Scientist: What kind of surface does the binder cover on this thioredoxin family protein from Brevibacillus?

Colleague: A mostly helical patch, with exposed hydrophobic side chains bordered by polar and charged ones. The structures and binding effects we discuss all come from computation, not from measurement.

Scientist: The target sequence is MEELSRTSIANILDPASSGKAAVFIYTPLCGTCKLAARMLEIVEQMLPGLPLYQVNINAMPELAEKWQVTSVPGLYLVERGVIAEKHFALHSVDFLYQQLKSFF

The starting design, a 94-residue minibinder, is GITEIDLIIEVLRFAIRRLQSIPHPSESQRRILRKLQKLLRKVERFKEEGRDEDDEDLEEMLEAAFALIIYVFQDGLDPDKAERALDKFEKIVQ

Predicted complex (target, then binder):
């Protein structure tokens, strides 16, 4: 998964310049985040070219405020700068595959 | 929650379903499918026994699962590479 930069965030949040994106929210030393990241890396192999990003929310407090992030891990599905879906129960590759395939 | 062994089982099931969906599979694809089905049964029994793997063994199993997913979902992967991943995986669960 590509780490989300502040430039990429600006593009994702801009309704005029961005399409759909998926953003995985994590912190370091989070065991459940590590497992969820593994699931999403597997989904990334099954759906190549997916605009899927990850972000260490401790390094991006402005996004935590804007999206009201209170827990990790989280998967945010964004369309034209608007959060369309939030997922916090990242329990299976099958669930993540179906949600991402359906959204994109 | 989900454990790493649950993730590994799920990945094996995805690979099996993908290979089973091929109407005219190659000999390599049929051979890999048979090995995957055997491996899945071993891993499921291993989980039922309630044994924990150490973190290094689980990491090696996940790396092998990645190689298998690349093989079944992307063209051009060397089938010998996929079989080497299966053989490493099988050694861990022996």
């Amino acid at each position: 998964m590509e780490e989300l930069s502040r430039t990429s965030i600006a593009n994702i949040l801009d309704p005029a310049s961005s399409g759909k994106a998926a953003v995985f929210i994590y912190t370091p030393l989070c065991g459940t985040c590590k497992l969820a990241a593994r699931m999403l890396e597997i989904v990334e192999q099954m759906l190549p070219g997916l605009p899927l990003y990850q972000v260490n929310i401790n390094a991006m407090p402005e996004l935590a405020e804007k999206w009201q992030v209170t827990s990790v891990p989280g998967l945010y599905l964004v369309e034209r700068g608007v959060i369309a879906e939030k997922h916090f129960a990242l329990h299976s590759v099958d669930f993540l595959y179906q949600q991402l395939k359906s959204f994109f | 929650g989900i454990t790493e062994i649950d993730l590994i089982i799920e990945v094996l099931r995805f690979a099996i379903r993908r290979l089973q969906s091929i109407p005219h599979p190659s000999e390599s694809q049929r051979r890999i499918l048979r090995k995957l089905q055997k491996l899945l049964r071993k891993v499921e029994r291993f989980k039922e026994e309630g044994r924990d793997e150490d973190d290094e063994d689980l990491e090696e199993m996940l790396e092998a699962a990645f190689a298998l997913i690349i093989y079944v979902f992307q063209d051009g992967l060397d089938p010998d590479k996929a079989e080497r991943a299966l053989d490493k995986f099988e050694k861990i669960v022996q």

How do they meet?

Colleague: Binder helices 1 and 3 lie across target Leu35, Met39, Ile42, Met46 and Val93. We compare each candidate with the reference, meaning the best design so far.

Scientist: Binder Phe73, in helix 3, rests on target Met46. Would the F73Y variant bind better or worse than the starting design?

Colleague: Better, by prediction, so it becomes the reference. Tyr73 still rests on Met46. The ring preserves the packing, and the hydroxyl may suit a partly exposed position, though no new contact explains the gain.

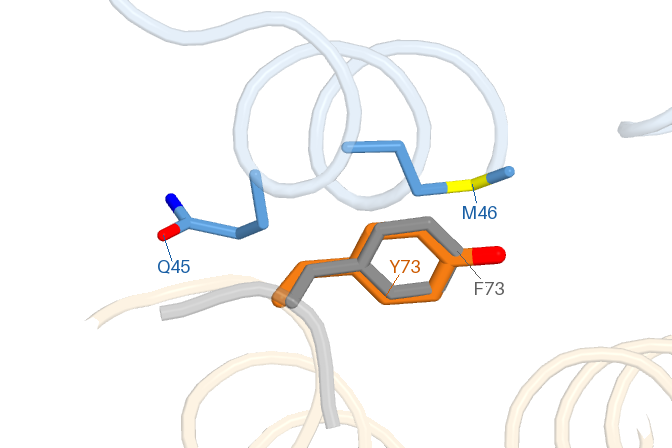
F73Y beside target Gln45 and Met46, with the old side chain gray, the new one orange and target residues blue. Dashes in these pictures mark polar contacts in a single prediction; the text counts only contacts that most of the models share.

Scientist: Binder Leu7, in helix 1, touches target Leu35, Met39 and Ile42, while loop residue Leu77 has no regular partner. Tighter or looser binding after L7V/L77Q?

Colleague: Tighter in the model, and both mutations stay. Val7 keeps Leu35 and Met39, Gln77 remains off the target, and binder Gln74 gains a hydrogen bond to the backbone of target Gln45. A smaller residue at 7 may let the helices settle, but either mutation could be responsible.

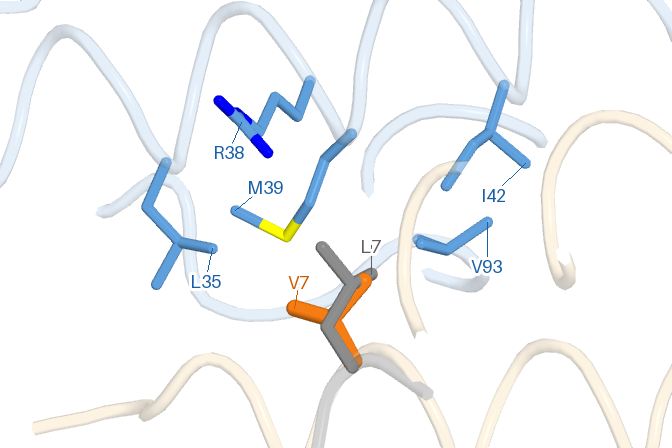
L7V with target Leu35, Met39 and Ile42.

Scientist: Binder Ile2, in the opening loop, lies against target Met39 and His91. Is the I2L variant a poorer binder than the reference?

Colleague: Yes, it is predicted to be poorer. Leu2 keeps both partners and even adds target Ser92, so the contacts don't account for the loss.

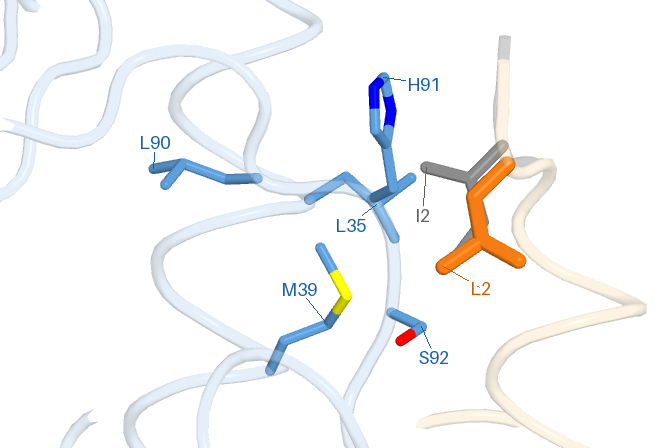
I2L with target Met39, His91 and Ser92.

Scientist: Besides Ile2, there is binder Phe14 in helix 1, which covers target Met46, Val93 and Asp94. Does I2W/F14Y compromise recognition?

Colleague: Yes, predicted recognition suffers badly, and no reliable binding arrangement emerges. Both side chains grow, so crowding is plausible, but I can't pin it on either.

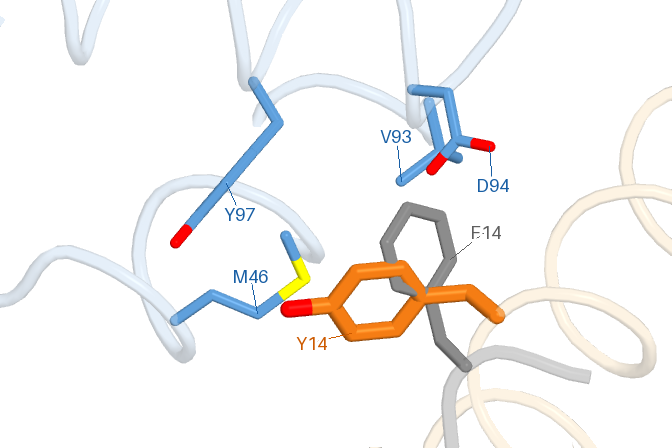
F14Y with target Met46, Val93, Asp94 and Tyr97.

Scientist: If the binder carried F14V alone, replacing that same ring, would its binding get stronger?

Colleague: No, computed binding stays about the same, and the reference stands. Val14 only grazes target Met46, and binder Gln74 loses its backbone hydrogen bond. The large ring seems dispensable.

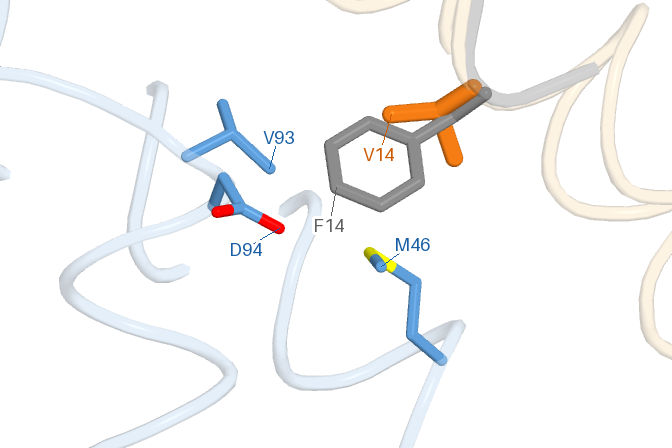
F14V with target Met46, Val93 and Asp94.

Scientist: Binder Val7 touches target Leu35 and Met39, and Ile2 touches Met39 and His91. Would I2L/V7I bind better or worse?

Colleague: Worse than the reference, in the prediction. Leu2 meets only Met39, while Ile7 keeps valine's partners. I2L is already unfavorable alone, so we learn only that V7I doesn't rescue it.

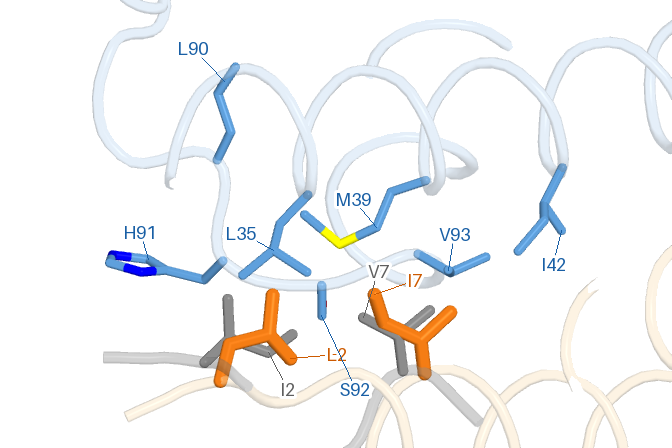
I2L/V7I with target Leu35, Met39 and His91.

Scientist: Binder Phe66, in helix 3, spans target Glu41, Ile42 and Gln45. Changing it along with Val7, is binding tighter or looser after V7A/F66N?

Colleague: Much looser, the model suggests, with no trustworthy placement of the binder. Alanine is short and asparagine polar, so together they probably strip hydrophobic cover from both helices.

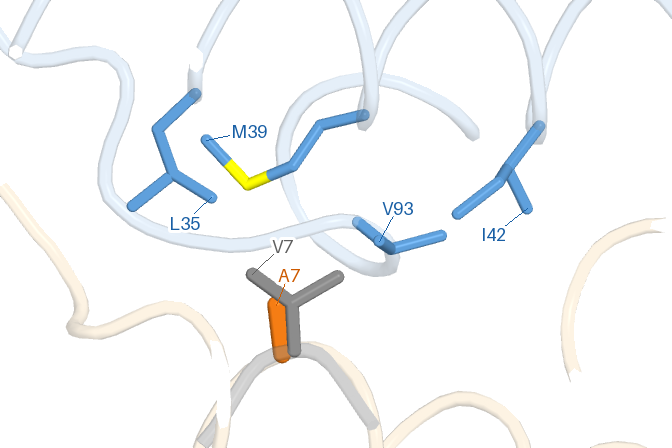
V7A with target Leu35, Met39 and Ile42.

Scientist: Binder Gln74, in the loop after helix 3, hydrogen bonds to both the side chain and backbone of target Gln45. Is Q74V a poorer binder?

Colleague: Yes, far poorer by prediction, and the complex becomes uncertain. Valine's side chain cannot make those bonds. Since it is the only mutation, Gln74 looks like an important polar anchor.

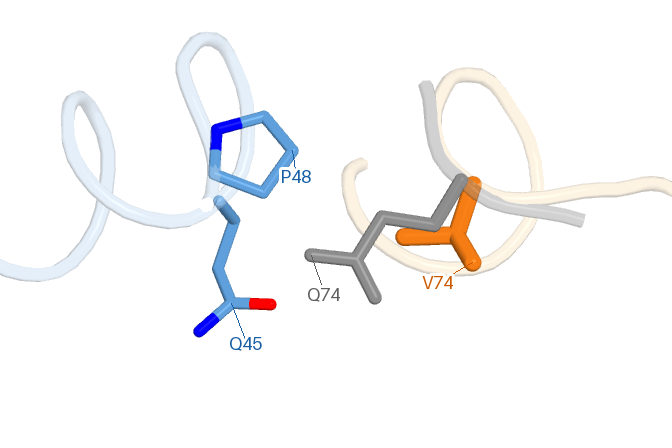
Q74V with target Gln45 and Pro48.

Scientist: Back to binder Phe14, over target Met46, Val93 and Asp94. Does F14L compromise recognition?

Colleague: No, modelled recognition improves, making this the reference. Leu14 gives up Met46 but holds Val93 and Asp94. Leucine may fit more easily than phenylalanine while reaching residues that valine misses.

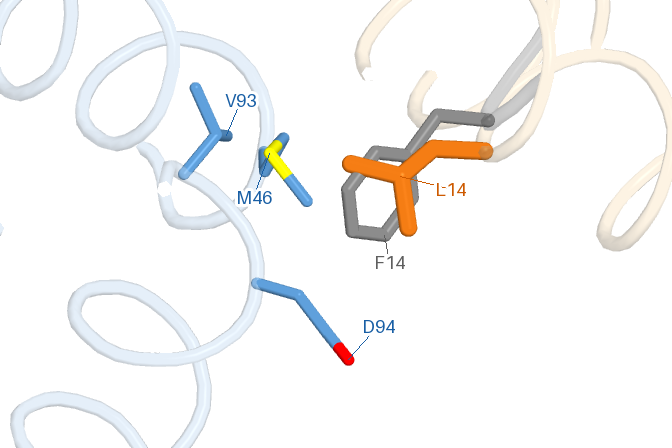
F14L with target Met46, Val93 and Asp94.

Scientist: Binder Ile2 now touches target Leu35 and His91, and Glu63 in helix 3 has no lasting contact. With I2Y/E63W, would binding get stronger?

Colleague: No, it is expected to weaken instead. Tyr2 lies against target Met39 and Ser92, and Trp63 finds no stable partner. The displaced loop contacts or an exposed tryptophan could be the cost.

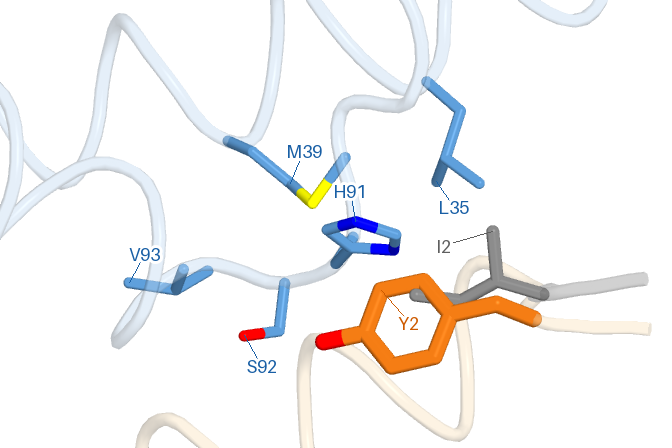
I2Y with target Leu35, Met39, His91 and Ser92.

Scientist: Binder Glu10, in helix 1, lies on target Ser92 and Val93 and hydrogen bonds to the backbone of Val93 and Asp94. Binder Leu14 touches those last two. Would E10D/L14G bind better or worse?

Colleague: Far worse, as computed, and the binder sits differently. Asp10 touches and hydrogen bonds to target His91 instead, while Gly14 loses contact. Aspartate may be too short for the original bonds, and glycine removes packing and tends to destabilize helices. Either could matter.

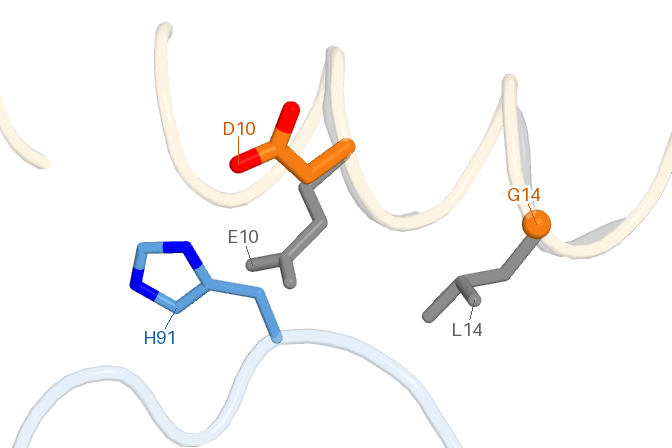
E10D/L14G with target His91.

Scientist: Binder Tyr73 rests on target Met46. Tighter or looser after Y73L?

Colleague: Much looser, by prediction. Leu73 touches target Gln45 and Met46, and helix 3 gains contacts with target Leu35 and Arg38. But binder Leu14 loses target Asp94, and binder Gln74 loses its bond to the Gln45 side chain. An aromatic ring at 73 may keep the interface aligned.

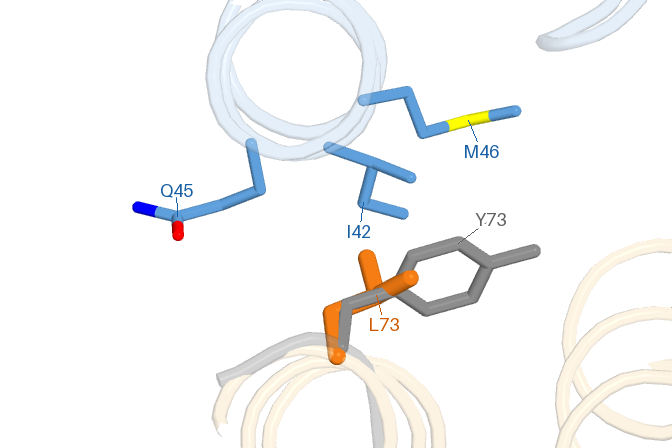
Y73L with target Ile42, Gln45 and Met46.

Scientist: Binder Ile2 touches target Leu35 and His91, and Ile70 in helix 3 leans on target Gln45. Is I2K/I70A a poorer binder?

Colleague: No, it is predicted to bind better, and both mutations carry forward. Lys2 lies along target Leu35 and Met39 and hydrogen bonds to the His91 backbone. Ala70 hardly reaches Gln45, while binder Ile69 picks up target Met46. Lysine offers a hydrocarbon stem with a polar tip, and alanine may let helix 3 sit closer, but their shares are unknown.

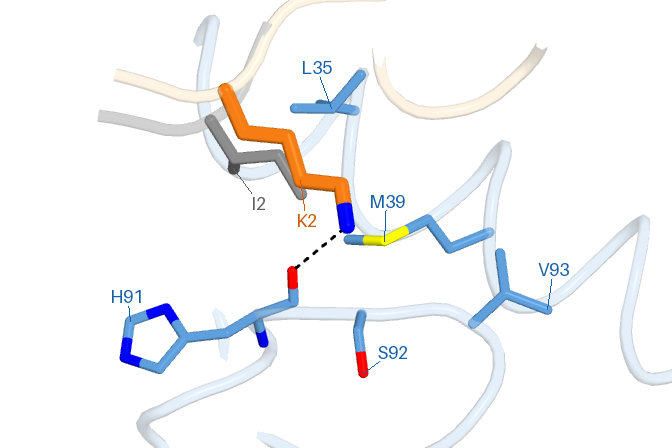
I2K with target Leu35, Met39 and His91.

Scientist: In this reference, binder Arg17 in helix 1 forms a salt bridge with target Asp94, and Tyr73 touches target Met46 and Tyr97. Does R17G/Y73D compromise recognition?

Colleague: Yes, severely in the model, which finds no convincing complex. Aspartate would put a charge against hydrophobic surface, while glycine removes the salt bridge and may loosen the helix.

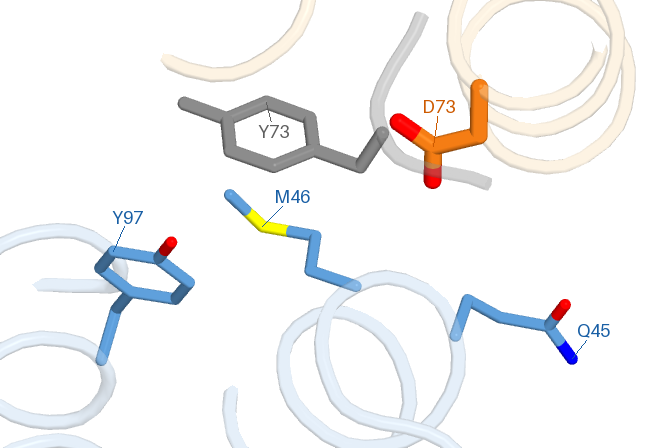
Y73D with target Gln45, Met46 and Tyr97.

Scientist: In binder helix 1, Glu4 lies against target Arg38 in a salt bridge, and Val11 touches target Ile42. Binder Phe66 covers target Glu41 and Ile42. With E4L/V11A/F66L, would binding get stronger?

Colleague: Yes, predicted binding strengthens, and this becomes the reference. Leu4 rests on Arg38, Ala11 keeps Ile42, and Leu66 reaches Glu41, Ile42 and Gln45. Binder Leu62 also meets Ile42, although binder Arg17 loses its salt bridge. Smaller residues may nest better around Ile42, but the credit belongs to the three together.

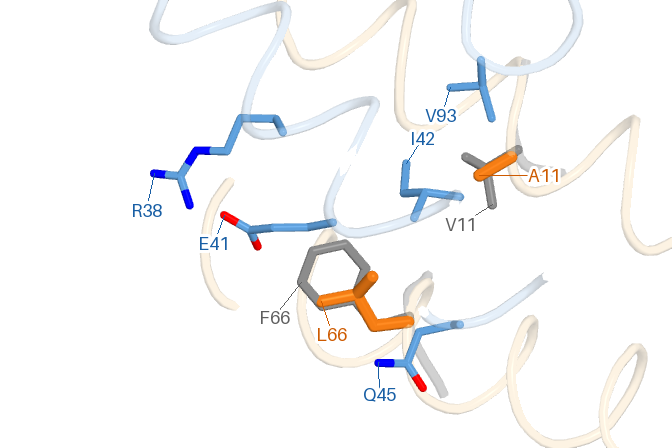
F66L and V11A with target Glu41, Ile42 and Gln45.

Scientist: Binder Leu4 rests on target Arg38, and Tyr73 on target Met46 and Tyr97. Would L4R/Y73D bind better or worse?

Colleague: Far worse, according to the prediction, with no dependable docking. Arg4 would face another positive charge. Y73D appears in two badly weakened candidates, which makes it suspect, though it is never tested alone.

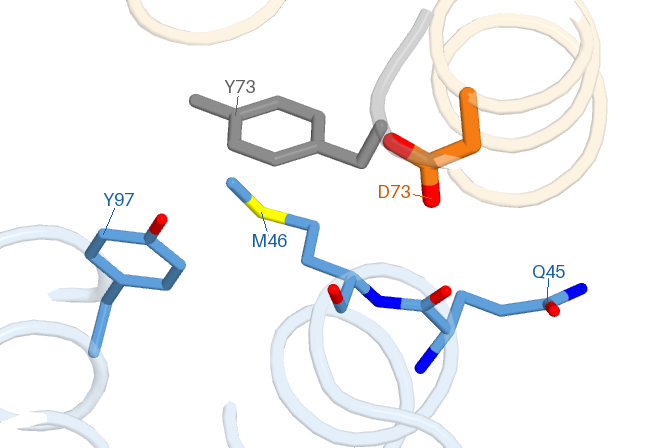
Y73D beside target Met46 and Tyr97.

Scientist: Binder Lys2 touches target Leu35 and bonds to the His91 backbone, while binder Glu59 in helix 3 forms a salt bridge with target Arg38. Tighter or looser after K2R/E59K?

Colleague: Neither, really, in the model, so the reference stays. Arg2 keeps the backbone bond but leaves Leu35, and Lys59 has no consistent contact. That salt bridge seems expendable, unless one mutation offsets the other.

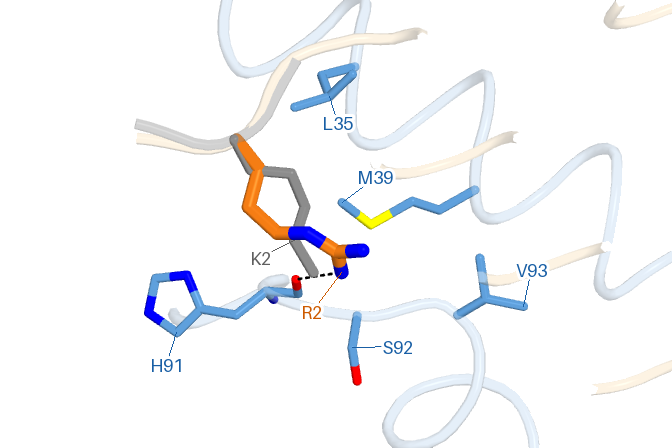
K2R with target Leu35, Met39 and His91.

Scientist: Which design is best overall?

Colleague: The one carrying I2K/E4L/L7V/V11A/F14L/F66L/I70A/F73Y/L77Q. It is predicted to bind far better than the start, with a confidently modelled interface. Its sequence is GKTLIDVIIEALRLAIRRLQSIPHPSESQRRILRKLQKLLRKVERFKEEGRDEDDEDLEEMLEAALALIAYVYQDGQDPDKAERALDKFEKIVQ

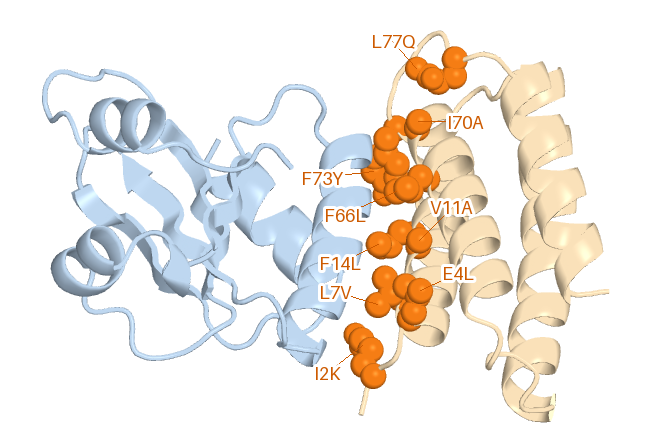
The final complex, with the target pale blue, the binder pale orange and side chains that differ from the start as orange spheres.

Scientist: So what does this target want from a binder?

Colleague: The predictions favor compact hydrophobic packing. Binder Val7 covers target Leu35 and Met39, binder Ala11, Leu62, Leu66 and Ile69 surround target Ile42, and binder Leu14 sits on target Val93. Binder position 73 favors an aromatic ring, with tyrosine the best of those tried, against target Met46 and Tyr97.

At the edges, they favor polar side chains that reach the target's backbone: binder Gln74 to Gln45, Glu10 to Val93 and Asp94, and Lys2 or perhaps arginine to His91. Only Gln74 among those bonding residues is removed on its own. Salt bridges look more negotiable.

The predictions argue against losing Gln74, leucine at 2 or 73, and, less directly, aromatics at 2, a shortened Glu10, glycine in helix 1, and asparagine at 66 or aspartate at 73. They favor keeping the hydrophobic patch covered without crowding it.